# A helical minibinder against phosphomevalonate dehydratase

The target was an archaeal phosphomevalonate dehydratase, possibly a single domain of the enzyme.

Target sequence: MRIKGKVVFSGIVDGELVVSRKAISFLGGVDVETGVVREKGHPLEGVSLKGKILLLPRGKGSTVGSYTLYQMKKNGVAPSGIFSVQGDETVVSGAIISEIPMLYDPKGELLNIPCGKRAILNAKEGYLEVQD

Starting binder, 94 residues: MDEEDELFEIYIGILKLFLELMDELEEEMKKNGADEKTIVQVESIKRNLKRILDDIEDGTITDLELIKGIVKMYAEALIRLPERFKKELEEKKQ

Co-folded model of the target and the binder:
């Protein structure tokens, strides 16, 4: 299954999907030392983003969420790739500055993909290919 | 004005200078025929920086260590991104 999207930052990565149906607050909602989602009540609370291909609707919260993503990258716990429904400036900027491959504006039901599937995020050609 | 207020103003001034440098980078890339994707990338970074500056100036962001980290992040970006964009331009001229 292949979902097309628009390229934010080019690159090709493969890995395990982490799918968030709710927006993520990076500042305060993710531990920059571990990559673990810490926002209480968030569906991914306790789940690590480290090395995962993260699918999410958008970022939320502080404008400095871009810096949080940058800190995660410097600490080796950032997602390896990102595909978001909306291209909010905070996640987009964080991905570009941190050089994390990223797509947005999916042509399909991105957030209905089961968590834990393996996929290829091809942010050169502009698609996510999910493996069965 | 105490030392924290002086540092606050220094960091604000530095971030405003970075915004000017991003404007110059965008203009240079347009002159050299950068594609729309690259221009959108620069504009997204500029918009985020403008919002961060607004939040610092209106008191939403007050933590000096956080602001210092943000200054360092943009300084590193302004060193690395122009080189990356220049490489992408040269590859497309093939």
């Amino acid at each position: 299954m292949r979902i097309k999207g628009k390229v934010v930052f080019s690159g090709i990565v493969d890995g395990e999907l982490v799918v968030s149906r709710k927006a993520i607050s990076f500042l305060g909602g993710v531990d920059v030392e571990t990559g673990v989602v810490r926002e209480k009540g968030h569906p991914l609370e306790g789940v690590s983003l480290k090395g995962k291909i993260l699918l999410l609707p958008r970022g939320k919260g502080s404008t400095v969420g871009s810096y949080t993503l940058y800190q995660m990258k410097k600490n080796g716990v950032a997602p390896s790739g990102i595909f978001s429904v909306q291209g909010d400036e905070t996640v987009v900027s964080g991905a570009i500055i941190s050089e994390i491959p990223m797509l947005y504006d999916p042509k399909g039901e991105l957030l209905n993909i089961p968590c834990g599937k393996r996929a290829i995020l091809n942010a050169k050609e502009g698609y996510l290919e999910v493996q069965d | 004005m105490d030392e924290e207020d002086e540092l606050f103003e220094i960091y604000i001034g530095i971030l405003k200078l970075f915004l000017e440098l991003m404007d110059e980078l965008e203009e240079e890339m347009k002159k050299n025929g950068a594609d729309e994707k690259t221009i959108v990338q620069v504009e997204s970074i500029k918009r985020n920086l403008k919002r961060i500056l607004d939040d610092i100036e209106d008191g939403t962001i007050t933590d000096l260590e956080l602001i210092k980290g943000i200054v360092k992040m943009y300084a590193e970006a302004l060193i690395r991104l122009p080189e990356r964009f220049k490489k992408e331009l040269e590859e497309k001229k093939q």

The target site combined a helical surface, including T63, V64, S66, Y67, Y70, E89, S93, I96 and I97, with strand residues V7 to F9 and loop residues S10 and E99. The binder faced it with helices 2 and 3. All structures and outcomes were computed, not measured by experiment. Each variant was made from the current lead, the best design up to that point.

## 1. L53I/E76D/K92M

Binder E76, in helix 3, hydrogen-bonded to and lay against target Y70, and formed a salt bridge with target K74. Neither L53 (helix 2) nor K92 (helix 3) made steady contact. With the starting design as the point of comparison, the predicted outcome was a gain, and all three swaps were kept.

The shorter D76 preserved its Y70 contacts but lost the salt bridge, which was apparently dispensable. I53 and M92 stayed off the target, so the contacts did not explain the gain.

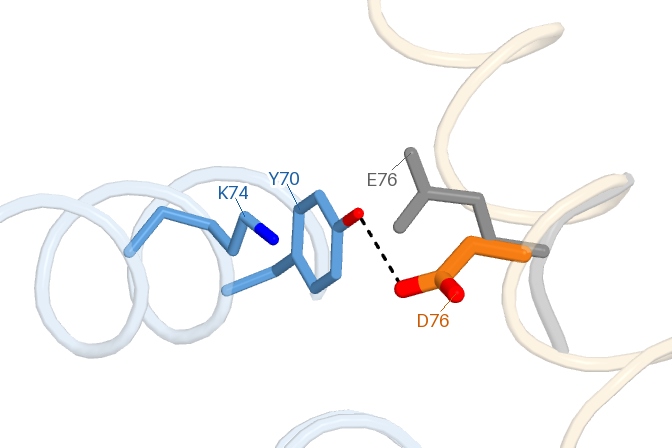
Binder E76D beside target Y70 and K74, with the old side chain in gray, the new one in orange and target residues in blue. These views use one predicted model apiece and draw its polar contacts as dashes; the description keeps to bonds found in a majority of the models.

## 2. G69L/L81F/R84K

In helix 3, binder G69 grazed target Y67, L81 rested on target I96 and I97, and R84 lay against target F9 while hydrogen-bonding to the S10 backbone. This form was predicted to perform far worse than the current lead.

No reliable binding arrangement emerged. Added bulk at 69 or 81 may have crowded the interface, and lysine offers fewer hydrogen-bond donors than arginine.

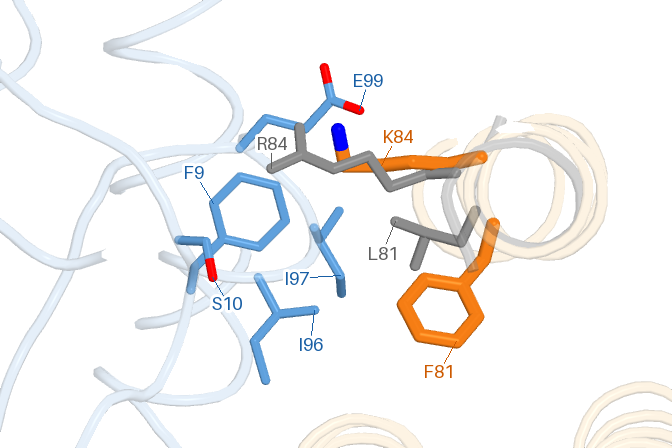
Binder R84K and L81F with target F9, S10, I96, I97 and E99.

## 3. I70L/R84G

Binder I70, in helix 3, sat against target V64 and Y67, while R84 engaged target F9 and S10. In predicted binding, the advantage went to the current lead by a wide margin.

L70 kept the same partners, but G84 made no steady contact, and binder R51 slipped off target T63. Removing the arginine was a plausible cause, though it was not isolated.

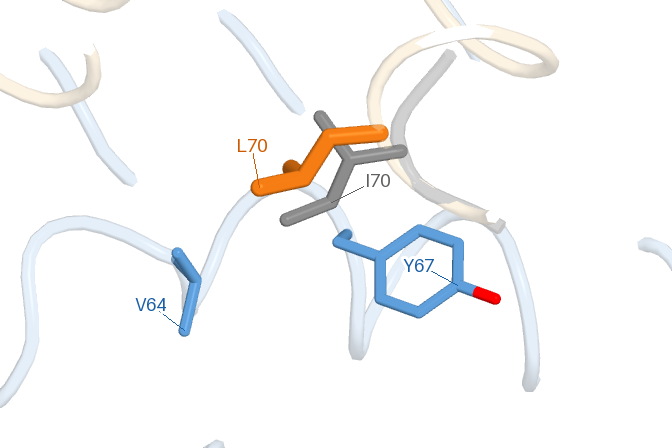
Binder I70L with target V64 and Y67.

## 4. L81G/E88Y

Binder L81 covered target I96 and I97, and E88, farther along helix 3, brushed target S10. The computed outcome relative to the current lead was a large loss.

Neither new residue held a contact. Binder R84 also let go of target F9 and S10, and D76 no longer lay against target Y70. Glycine probably left a hydrophobic gap and made the helix less stable.

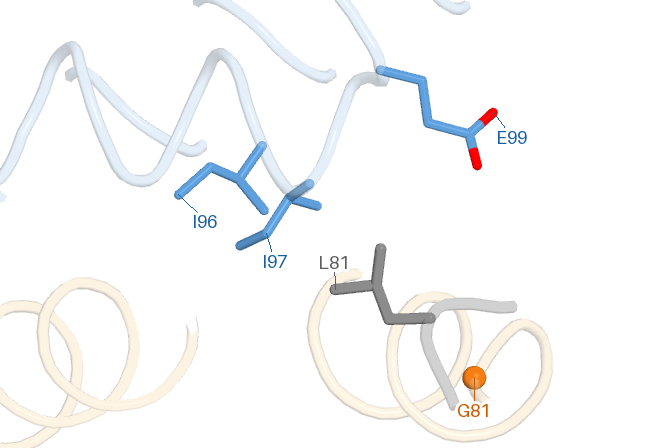
Binder L81G with target I96, I97 and E99.

## 5. L66I/R84Y/E88N

Binder L66, in helix 3, touched target V64 and Y67; R84 met target F9 and S10, which E88 only skimmed. The variant was predicted to perform much worse than the current lead.

I66 retained only Y67, Y84 kept F9 without the backbone hydrogen bond, and N88 lost touch. Binder I45 shifted from target I97 toward S93. A ring at 84 seemingly supplied arginine's packing surface but not its polar role.

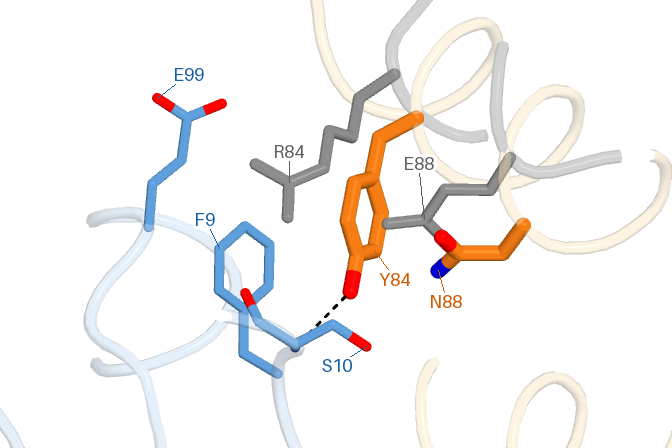
Binder R84Y and E88N with target F9, S10 and E99.

## 6. N48L/L66M/R84E

Binder N48, in helix 2, hydrogen-bonded to target S66 and the T63 backbone and rested against S93. L66 touched target V64 and Y67, and R84 target F9 and S10. The predicted comparison strongly favored the current lead.

L48 lay against T63 and S93 and made a backbone hydrogen bond to target E89, but its side chain could not replace the amide's bonds. M66 kept only V64, and E84 brought negative charge close to target E99. Lost hydrogen bonds and repulsion probably both contributed.

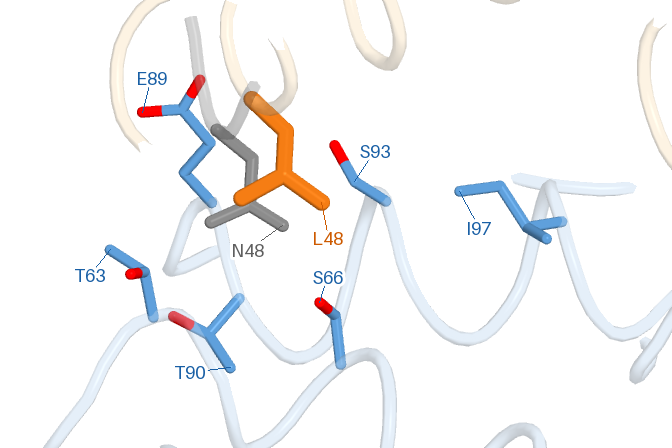
Binder N48L with target T63, S66, E89, T90, S93 and I97.

## 7. R47K/D76M

Binder R47, in helix 2, formed a salt bridge with target E89, and D76 hydrogen-bonded to target Y70. Against the current lead, the modelled result was a heavy loss.

The binder could not be placed with confidence. Since lysine preserved the charge at 47, suspicion fell more on methionine, a poor substitute for a carboxylate beside the tyrosine hydroxyl.

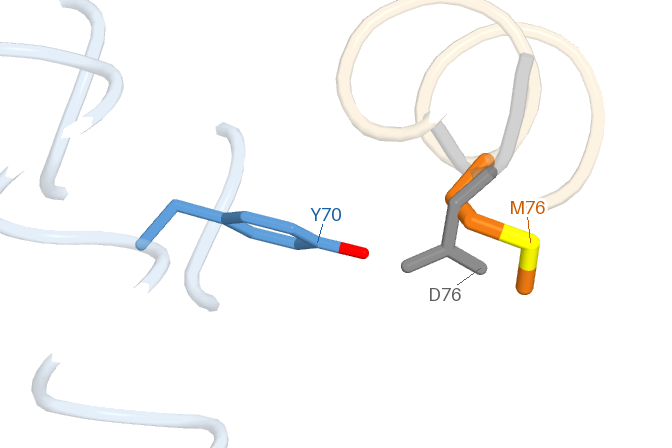
Binder D76M near target Y70, with the variant laid onto the earlier design's pose.

## 8. I52T/R84L/E88S

Binder I52, in helix 2, rested on target T63; R84 engaged target F9 and S10, and E88 grazed S10. This form was expected to bind worse than the current lead.

T52 hydrogen-bonded to T63, but binder D55 lost its own bond to that residue, suggesting an exchange with little net benefit. L84 and S88 made no steady contact. A new hydrogen bond from binder N48 to target T90 evidently did not compensate.

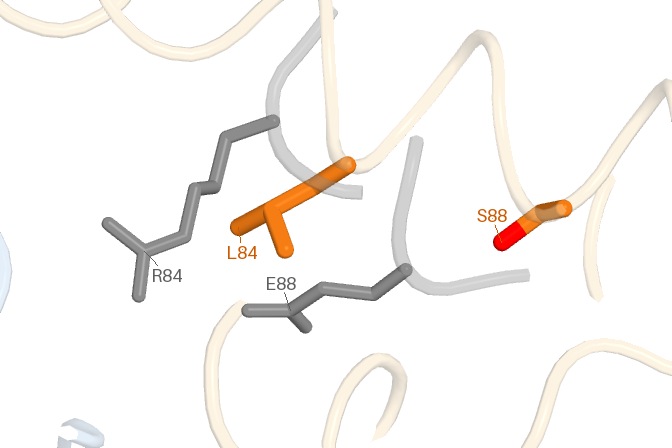
Binder R84L and E88S, with the old binder laid onto the new pose and no target residue close enough to draw.

## 9. K37F/D76G

Binder K37, in helix 2, lay against target V7, and D76 held target Y70. The computed advantage lay heavily with the current lead.

F37 reached both V7 and V8, and binder R84 and E88 gained hydrogen bonds to target S10, but G76 lost Y70. That loss, along with glycine's low helix propensity, may have outweighed the additions.

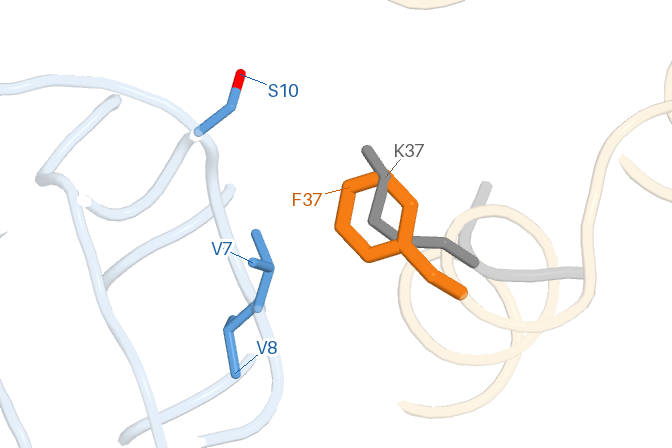
Binder K37F with target V7, V8 and S10.

## 10. K37G/R47W/D55N

Along helix 2, binder K37 touched target V7, R47 paired with target E89, and D55 hydrogen-bonded to target T63. The predicted outcome, relative to the current lead, was a steep loss.

N55 kept the hydrogen bond, but G37 left V7 and W47 only skirted E89. Losing the side chain at 37 may have cost both packing and helix stability, although the swaps could not be separated.

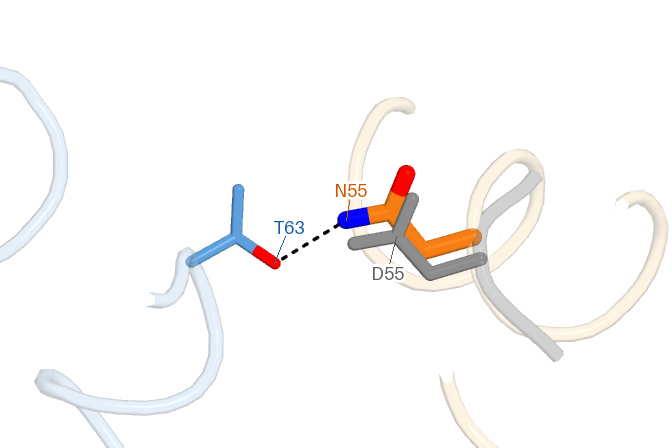
Binder D55N with target T63.

## 11. Q41G/I45H/L81E

Binder Q41, in helix 2, hydrogen-bonded to the target V8 backbone and touched I96. I45, a turn away, joined L81 on target I96 and I97. The variant was predicted to fare far worse than the current lead.

The model yielded no dependable complex. The swaps removed an amide and put polar groups where the isoleucine patch had been covered, probably making its burial unfavorable.

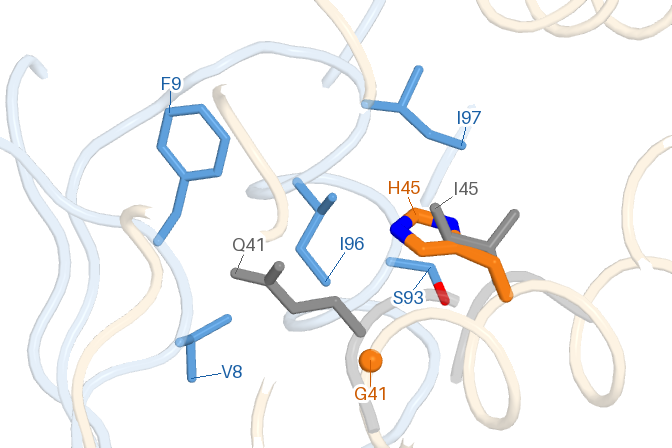
Binder I45H and Q41G with target V8, F9, S93, I96 and I97, the variant laid onto the earlier design's pose.

## 12. N48S/G69W/L81Y

Binder N48 bonded to target T63 and S66, G69 lightly touched target Y67, and L81 covered target I96 and I97. Predicted binding favored the current lead by far.

The binder's placement became uncertain. Serine may have been too short to bridge asparagine's partners, and the large rings may not have fitted.

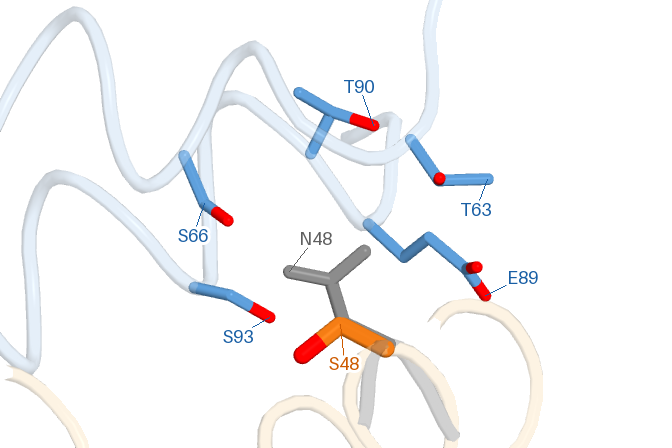
Binder N48S with target T63, S66, E89, T90 and S93, the variant laid onto the earlier design's pose.

## 13. M73Y/Y74S/R80K

In helix 3, binder M73 spanned target Y67, Y70 and I97, and Y74 also touched I97. R80 hydrogen-bonded to the target I97 backbone and paired with E99. The computed outcome was a large loss against the current lead.

No trustworthy pose was found. Every swap disturbed the surroundings of I97, which may have needed methionine's flexibility, tyrosine's surface or arginine's reach.

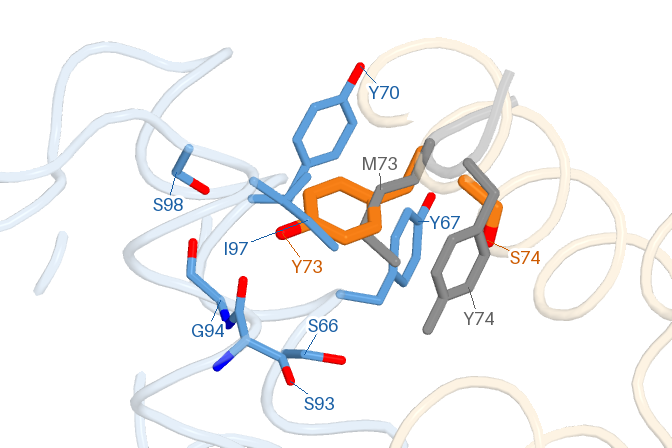
Binder M73Y and Y74S with target S66, Y67, Y70, S93, G94, I97 and S98, the variant laid onto the earlier design's pose.

## 14. S44E/R51K/I61L

In helix 2, binder S44 brushed target V92 and S93, while R51 lay against target T63 and E89, forming a salt bridge with the latter. Loop residue I61 touched target V64. This form was predicted to perform far below the current lead.

The binding arrangement was left unresolved. Two swaps were conservative, so a larger, charged residue at 44 was a plausible but unproven cause.

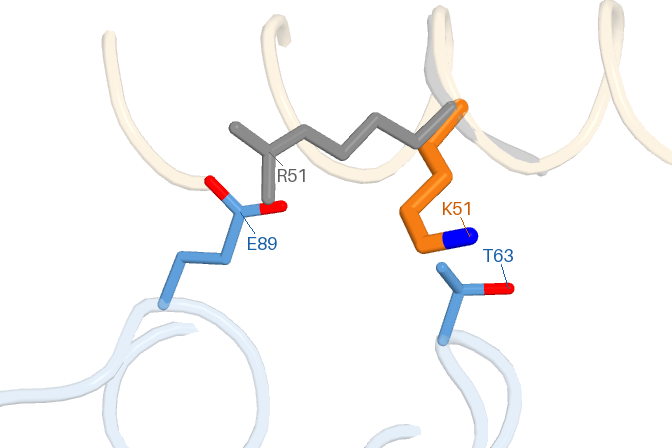
Binder R51K with target T63 and E89, the variant laid onto the earlier design's pose.

## 15. I52L/R80E/E88D

Binder I52 touched target T63, R80 held target E99 and the I97 backbone, and E88 grazed target S10. The current lead held a large predicted advantage.

L52 added target V64, but E80 and D88 made no steady contact. Binder R84 left target S10 for E99 and the I96 backbone. This takeover suggested that E99 favored a positive partner, and that R84 could not fully replace R80.

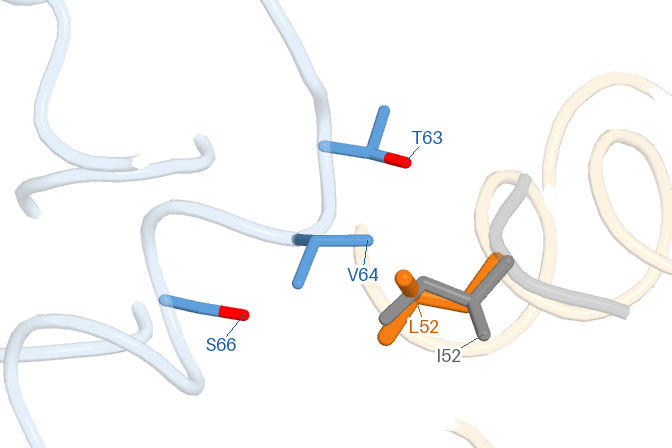
Binder I52L with target T63, V64 and S66.

## 16. V42I/R51H

Binder V42, in helix 2, had no steady target contact; R51 touched target T63 and formed a salt bridge with E89. The predicted outcome was a gain over the current lead, and both swaps were carried forward.

H51 lay against E89 and hydrogen-bonded to it, and binder N48 gained the same kinds of contact with E89. The compact histidine may have let the glutamate settle between them. I42 stayed off the target, though an effect within the binder remained possible.

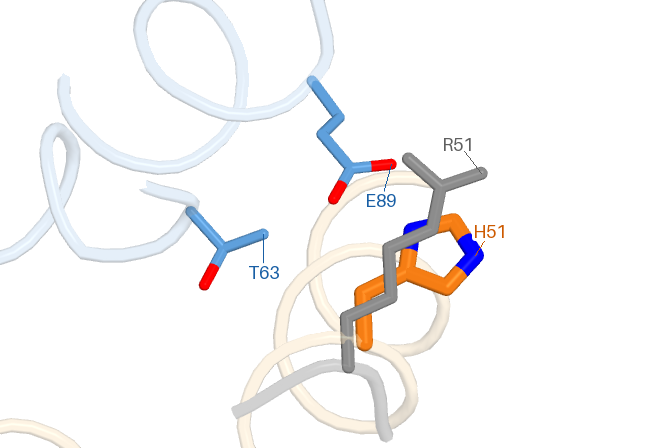
Binder R51H with target T63 and E89.

## 17. K37L/V40Y/R47L

In helix 2, binder K37 rested on target V7, V40 made no steady contact, and R47 by now only grazed target E89. This form was predicted to perform better than the current lead, and the swaps were kept.

L37 maintained the V7 contact, Y40 reached target V8 and V92, and L47 still just brushed E89. The tyrosine probably extended the hydrophobic interface and leucine suited the valine, but neither was tested alone.

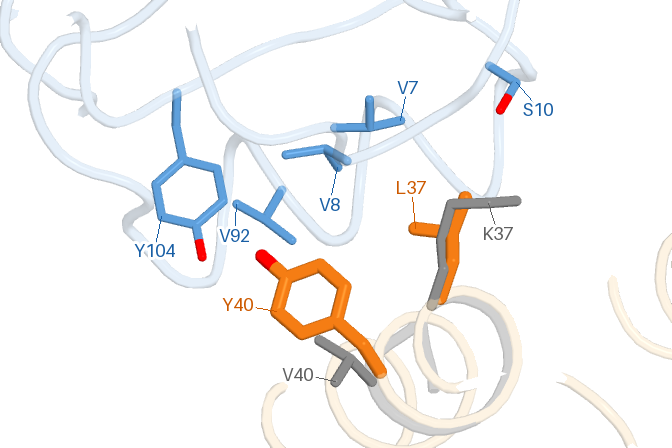
Binder K37L and V40Y with target V7, V8, S10, V92 and Y104.

## The final design and what the target favored

Variant 17 was the best overall, with a confidently modelled interface and predicted binding far better than the start. It carried K37L/V40Y/V42I/R47L/R51H/L53I/E76D/K92M.

Final sequence: MDEEDELFEIYIGILKLFLELMDELEEEMKKNGADELTIYQIESIKLNLKHIIDDIEDGTITDLELIKGIVKMYADALIRLPERFKKELEEMKQ

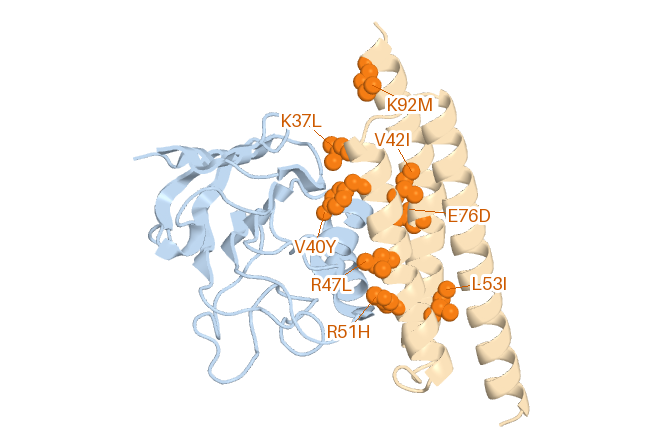
The final complex, with the target in pale blue, the binder in pale orange and side chains that differ from the start as orange spheres.

Because swaps always came in groups, preferences at single positions remained inferences. The predictions favored nonpolar cover for target I96 and I97 from binder I45, M73, Y74 and A77, with leucine retained at 81. Binder I61, L66 and I70 covered the target V64 and Y67 region, while L37 and Y40 met target V7, V8 and V92.

The favored polar groups were amides at binder 41 and 48, which reached the target backbone, histidine at 51 for target E89, and aspartates at 55 and 76 for target T63 and Y70. Arginines at binder 80 and 84 both ended up paired with target E99, whereas the original salt bridges to target K74 and E89 appeared expendable.

The predictions argued against acidic residues near target E99, polar groups over the isoleucine patch, bulky residues at binder 69, aromatic rings at 81, and glycine in place of a contacting side chain.